# Fitting a minibinder to a PH domain-containing protein

A phenylalanine sits in a loop at an otherwise mostly helical site on the target, a PH domain-containing protein from Campylobacterota. It shares the site with isoleucine, leucine and methionine side chains and with charges of both signs. The sequence used here may be just one domain of the protein.

Target sequence: MKSWIDAFTVAVVEANASAIGTLISTMPEFETKEERIHARALIEEALHLMENEKSKTWETMQKIKQTRTFLTGSLNQNNCEYRG

Starting binder, 76 residues: SSKAKKKKLMKREKKKIRKKLAKYPGLSPLEKQLLKNSVVLEMPLPDPNDPNFEEQAEETEEEADKMAEEKAKKLQ

Computed backbone of the complex, before any changes:
Amino acid sequence: MKSWIDAFTVAVVEANASAIGTLISTMPEFETKEERIHARALIEEALHLMENEKSKTWETMQKIKQTRTFLTGSLNQNNCEYRG
Amino acid sequence: SSKAKKKKLMKREKKKIRKKLAKYPGLSPLEKQLLKNSVVLEMPLPDPNDPNFEEQAEETEEEADKMAEEKAKKLQ
């Protein structure tokens, strides 16, 4: 079996959140400082991926809310415009 | 042995960091686990054979708490 670091690298490269979660739960204690630094860098990259996904999700939800408001507001505006 | 003392300290710090991160509701469970392990990997480990071991362990716990809070704020 390849090292934990190799497996986690693949999970990060593939942006596989499920694999990242499984691997982070089973992280071993590294004996060398080089391994600790490498693992830290990978974890920070994984955090960056999660933040990017939240930003994309937030933008998508804002677009959905704008679409709902446009459709709902257009119906209300048409009624209000003719009456007001 | 010194390896066993380091493992016990790391378990204790992981529990404290997990409790600290729980108060940041904007973080997903995955983000909390990633932050916990990132802070654990940044900690300098005190040397159990050093006569100042208890003082080093206290400083390490304080640093870990501070690092966990700072990282959680950056992600919020």

Every structure and binding outcome below comes from computational prediction, and none has been measured.

The starting binder meets the target mainly through its second helix. Each mutant is built on the running best and compared with it, beginning with the starting design.

## 1. E31R

Binder Glu31, in helix 2, rests against target Met50 and forms a salt bridge with target Lys54. What happens when it becomes arginine?

Prediction: The substitution is very harmful, and the starting design stays. The binder can no longer be placed reliably on the target, probably because an attraction to Lys54 becomes a repulsion between positive charges.

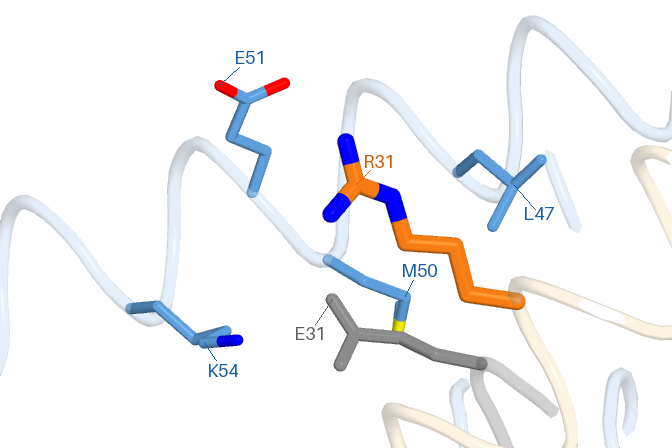
E31R is laid onto the earlier pose, with the old side chain gray, the new one orange, and target Leu47, Met50, Glu51 and Lys54 blue. In every panel, a dashed line is a polar contact in that particular model; some don't hold up in repeat predictions, and the text doesn't count them.

## 2. S38L

Binder Ser38, in helix 2, touches target Ile43. How does leucine fare here?

Prediction: Leucine is helpful, and this mutant becomes the running best. Leu38 reaches target Arg40 and Glu44 as well as Ile43, although binder Glu42 loses its salt bridge to Arg40. The larger nonpolar side chain likely buries more of Ile43 and the carbon stems of its charged neighbors.

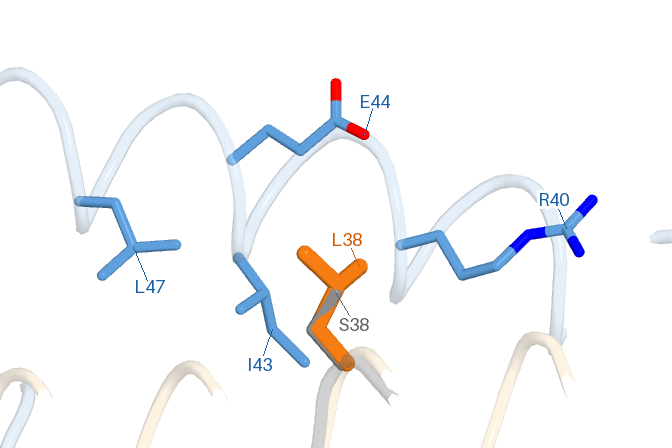
S38L is shown with target Arg40, Ile43, Glu44 and Leu47.

## 3. Q33M

Binder Gln33, in helix 2, lies against target Ile24. What does methionine do in its place?

Prediction: The swap is harmless but brings no gain, so it is not kept. Met33 touches target Ile24 and Ser25, while binder Met43 loses a backbone hydrogen bond to target Arg36. Glutamine's carbon stem may already supply the packing that is useful here.

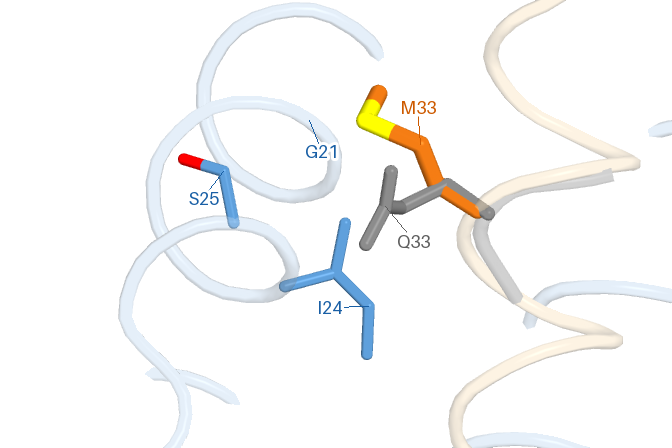
Q33M is shown with target Gly21, Ile24 and Ser25.

## 4. L38R

Binder Leu38 nestles among target Arg40, Ile43 and Glu44. What follows if it becomes arginine?

Prediction: Arginine is highly harmful, and leucine stays. No dependable bound arrangement emerges. Although arginine could in principle pair with Glu44, it would also bring positive charge close to Arg40 and over nonpolar Ile43, which probably costs more.

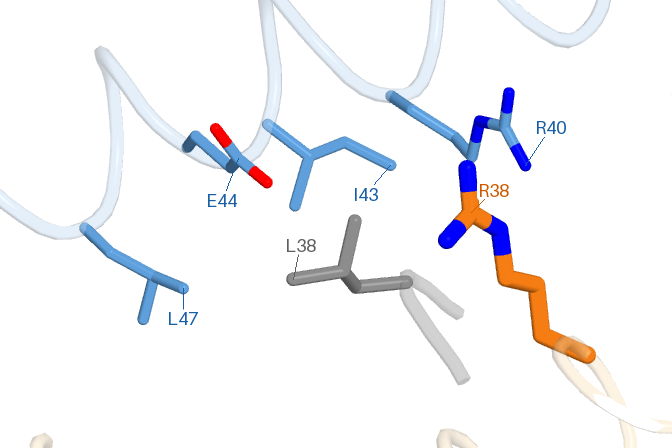
L38R is laid onto the earlier pose beside target Arg40, Ile43, Glu44 and Leu47.

## 5. L38E

The same binder leucine, touching target Arg40, Ile43 and Glu44, now becomes glutamate. How does a negative charge fare?

Prediction: This substitution is also very harmful and is dropped. The binder's placement is again uncertain. Since both charges fare badly, the likely problem is the cost of stripping water from a charged group where leucine makes nonpolar contact.

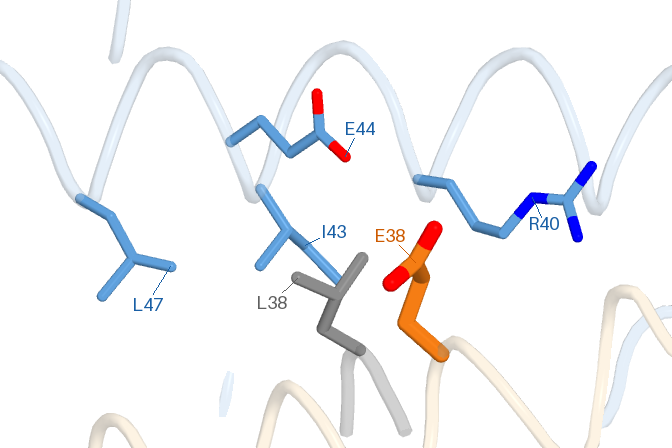
L38E is laid onto the earlier pose beside target Arg40, Ile43, Glu44 and Leu47.

## 6. L34Q and L45N

Binder Leu34, in helix 2, contacts target Ile24, Ile43, Ala46 and Leu47, while binder Leu45, in a loop, only grazes target Arg36. What do glutamine at 34 and asparagine at 45 do together?

Prediction: The pair is severely harmful, and both leucines remain. The modelled complex has no trustworthy geometry. A polar amide in Leu34's hydrophobic surroundings is a plausible cause, but neither substitution is tested alone.

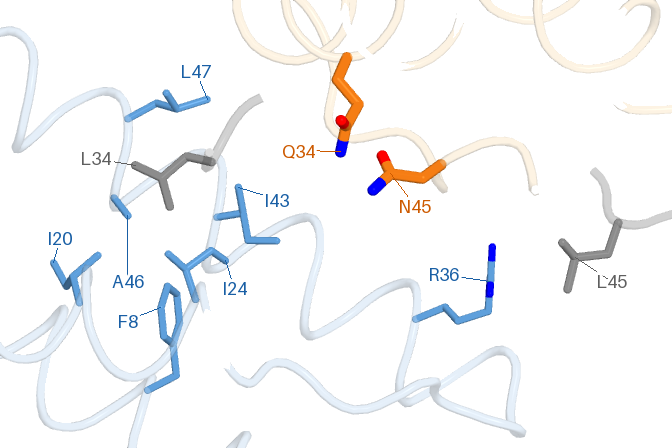
L34Q and L45N are laid onto the earlier pose among target residues including Ile24, Arg36, Ile43, Ala46 and Leu47.

## 7. G26Q

Binder Gly26, in the loop before helix 2, makes a backbone hydrogen bond to target Lys54. What comes of giving it a glutamine side chain?

Prediction: The change is harmful, so glycine stays. Gln26 only brushes Lys54, and the hydrogen bond is gone. Glycine allows backbone angles that other residues resist, and the loop may need that freedom.

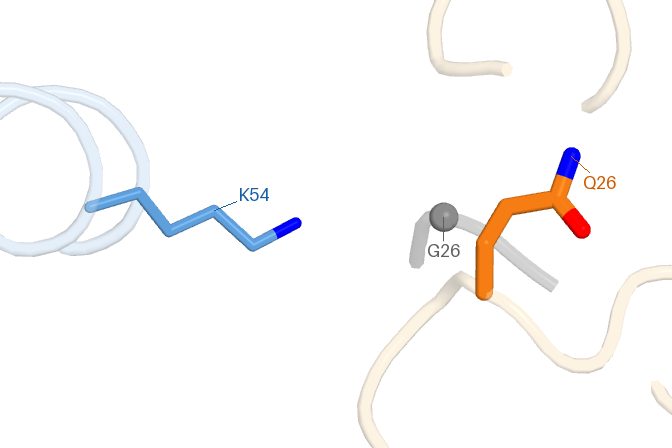
G26Q is shown with target Lys54.

## 8. K6R and K20M

Binder Lys6 and Lys20 lie in helix 1, and neither makes lasting contact with the target. What is the effect of arginine at 6 and methionine at 20?

Prediction: Together they are helpful, and both join Leu38 in the running best. Neither new residue steadily touches the target, and binder Met43 loses its backbone hydrogen bond to target Arg36. The contacts do not explain the gain, and neither substitution can be credited alone.

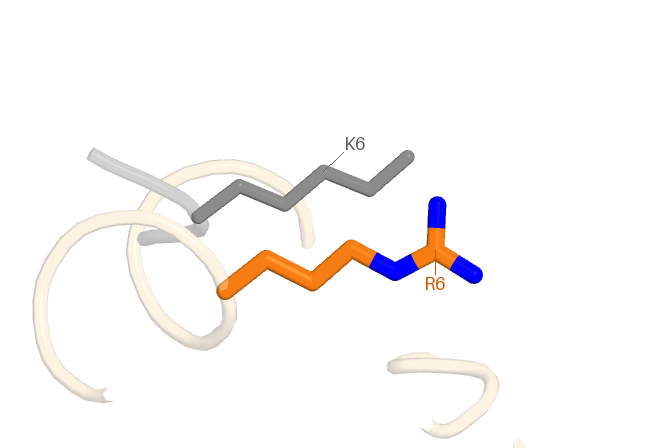
K6R is shown with no target residue close enough to draw.

## 9. Q33M

In the updated running best, binder Gln33 still leans on target Ile24. How does methionine fare in this background?

Prediction: Once more it is harmless, with no real advantage, and glutamine is retained. Met33 adds contact with target Ser25, while binder Asn37 loses its hydrogen bond to the backbone of target Ile24. The gain and loss may offset each other.

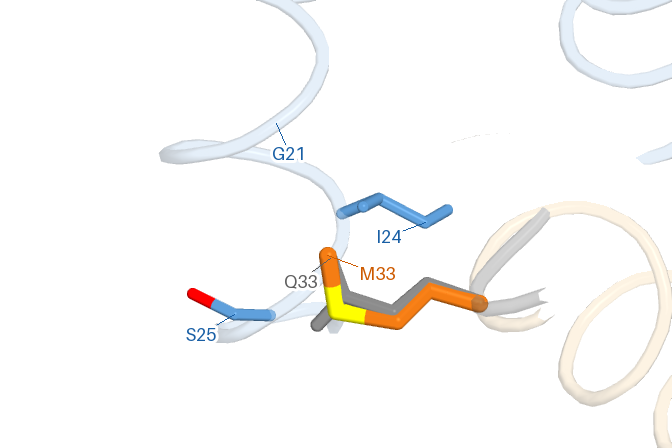
Q33M appears beside target Gly21, Ile24 and Ser25.

## 10. L35V and L38N

In helix 2, binder Leu35 lightly touches target Leu47, and binder Leu38 sits against target Arg40, Ile43 and Glu44. What happens with valine at 35 and asparagine at 38?

Prediction: The combination is very harmful and is discarded. No convincing binding position is found. A polar residue at 38 would sacrifice leucine's nonpolar packing, though this mutant cannot separate that effect from valine's.

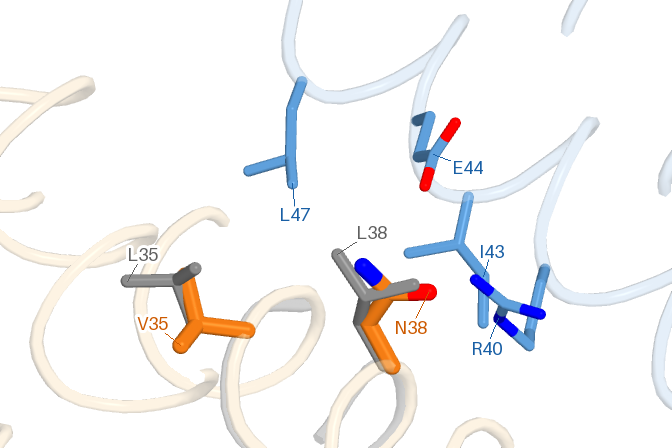
L35V and L38N are shown with target Arg40, Ile43, Glu44 and Leu47.

## 11. L41D

Binder Leu41, near the end of helix 2, touches the target's loop phenylalanine, Phe30, along with target Met27, Arg36, Ala39 and Arg40. How does aspartate fare there?

Prediction: Aspartate is strongly harmful, and Leu41 stays. The model cannot settle on how the binder docks. Despite its two arginines, this pocket probably presents a largely nonpolar lining, which a short, charged side chain fills poorly.

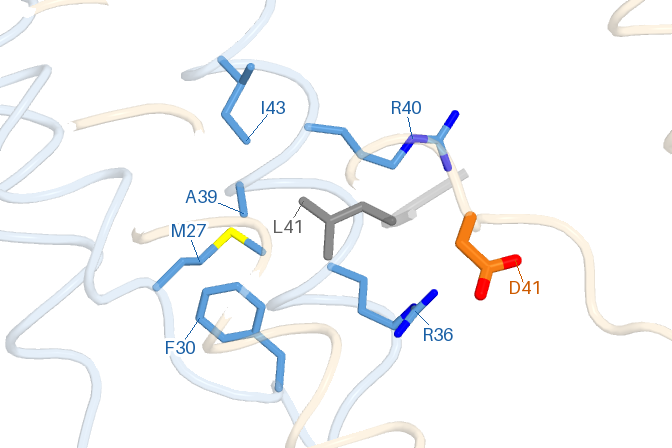
L41D is laid onto the earlier pose beside target Met27, Phe30, Arg36, Ala39, Arg40 and Ile43.

## 12. L38Q

Binder Leu38 contacts target Arg40, Ile43 and Glu44. What does glutamine, polar but uncharged, do here?

Prediction: Glutamine is harmful and is not adopted. Gln38 still touches Ile43 and hydrogen-bonds to Glu44, but no longer packs against Arg40 or Glu44. Elsewhere, binder Lys14 gains a salt bridge to target Glu29, binder Glu31 loses contact with target Leu47, and binder Glu42 no longer sits near the like charge of target Glu44. The polar gains apparently do not repay the lost packing.

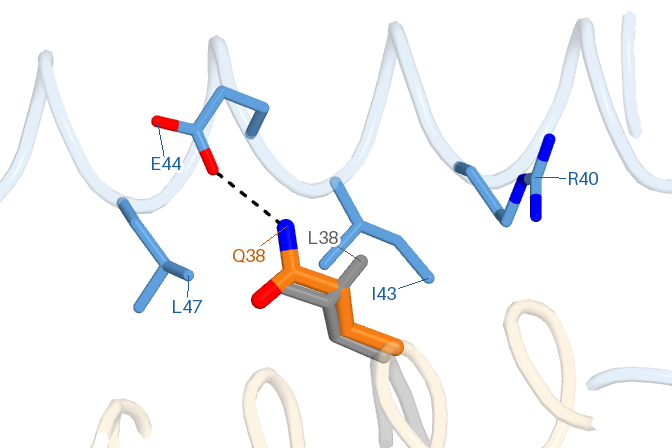
L38Q is shown with target Arg40, Ile43, Glu44 and Leu47.

## 13. L9F

Binder Leu9, in helix 1, has no persistent contact with the target. What happens when it becomes phenylalanine?

Prediction: The substitution is helpful and enters the running best. Phe9 makes no steady target contact either, but binder Glu42 regains its salt bridge with target Arg40. An indirect effect through the binder's own packing is possible, though the contacts do not establish one.

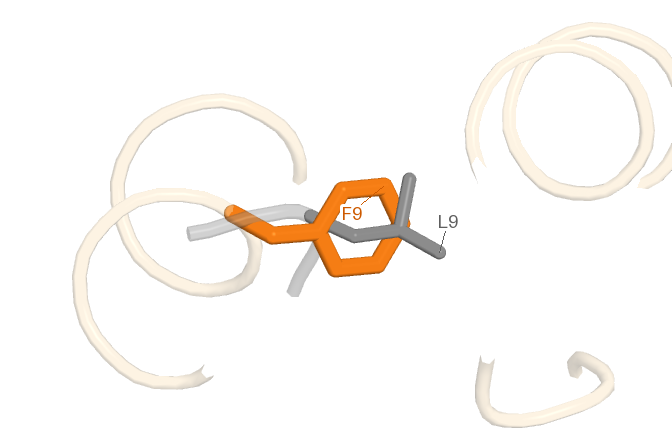
L9F is shown with no target residue near enough to draw.

## 14. N37T and L45E

Binder Asn37, in helix 2, touches target Ile24 and Met27 and hydrogen-bonds to the Ile24 backbone. Binder Leu45 now rests against target Arg36. What do threonine at 37 and glutamate at 45 bring?

Prediction: This pair is very harmful, leaving the running best unchanged. Thr37 touches target Ile24, Met27 and Ile43 but lacks the hydrogen bond. Glu45 trades packing for a salt bridge with Arg36, and binder Leu75 gains contact with target Leu47. Either substitution could be responsible. The missing hydrogen bond seems an incomplete explanation, since mutant 9 loses it harmlessly.

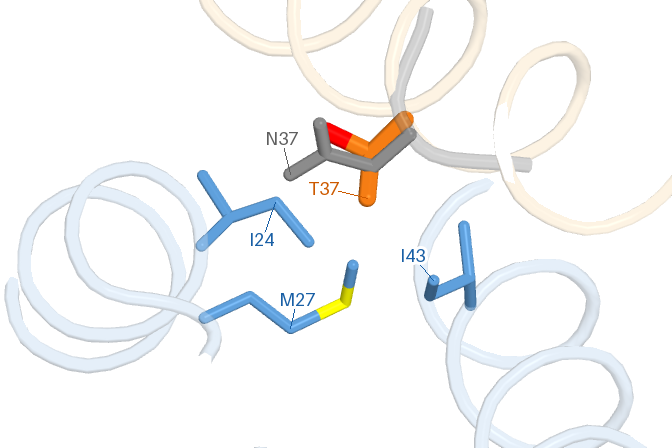
N37T is shown with target Ile24, Met27 and Ile43.

## 15. E13L

Binder Glu13, in helix 1, does not consistently touch the target. What does leucine do at this position?

Prediction: Leucine is harmless, performing about as well as glutamate, and is not carried forward. Leu13 also lacks a regular partner on the target, which probably explains why so little changes.

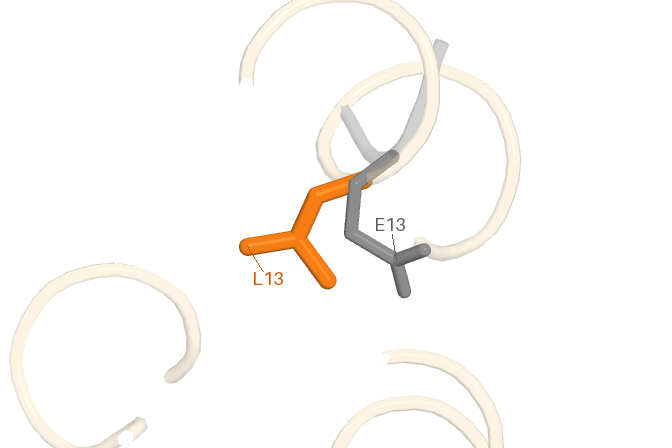
E13L is shown with no target residue close enough to include.

## 16. L35V

Binder Leu35 lies against target Leu47. How does the shorter valine fare on its own?

Prediction: Valine is harmless but no improvement, so Leu35 remains. Val35 keeps the contact with target Leu47, which binder Leu75 now also touches. This tolerance suggests that L38N causes most of the damage in mutant 10, although the backgrounds differ by L9F.

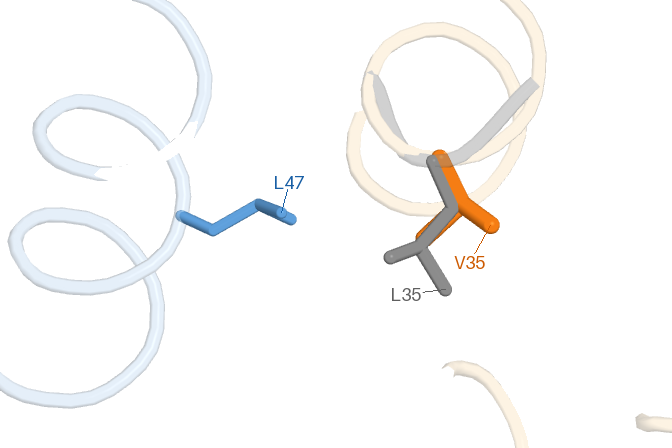
L35V is shown with target Leu47.

## What this target wants from a binder

The overall best is mutant 13, which carries K6R, L9F, K20M and S38L and is predicted to be a far better binder than the starting design.

Final sequence: SSKAKRKKFMKREKKKIRKMLAKYPGLSPLEKQLLKNLVVLEMPLPDPNDPNFEEQAEETEEEADKMAEEKAKKLQ

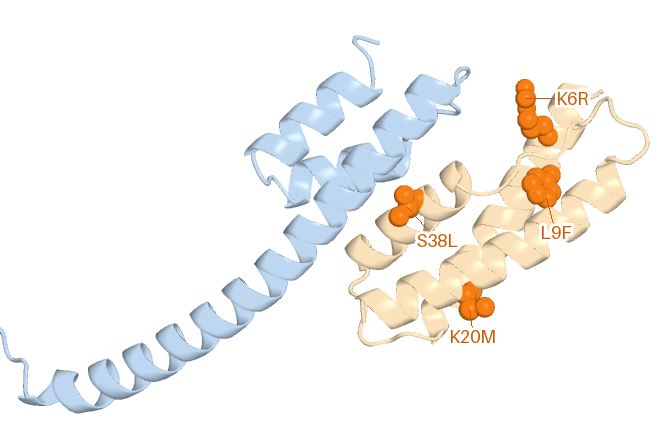
The whole final complex shows the target in pale blue and the binder in pale orange, with side chains that differ from the start as orange spheres.

The predictions favor a helix that lays leucines along the target's nonpolar surface. In the confidently modelled final interface, binder Leu34 covers target Ile24, Ile43, Ala46 and Leu47. Binder Leu38 covers target Ile43 between Arg40 and Glu44, and binder Leu41 fills the pocket beside target Met27 and Phe30. Binder Leu30 and Leu35 extend the strip to target Ile20, Met50 and Leu47.

Polar contacts flank this core. The predictions favor keeping a negative side chain at binder position 31, opposite target Lys54, and glycine at binder position 26. The best design also retains binder Asn37's hydrogen bond to target Ile24, binder Glu42's salt bridge to target Arg40, and backbone hydrogen bonds from binder Val40 and Leu41 to target Arg36. The binder tolerates methionine at 33 and valine at 35, while its gains in helix 1 come without steady contact from the changed residues.

The predictions argue against reversing the binder's charge at 31, placing a charge or an amide at 38, or putting aspartate at 41. They also disfavor L34Q with L45N, and N37T with L45E. At binder positions 38 and 41, they favor a bulky nonpolar side chain even though charged target residues lie close by.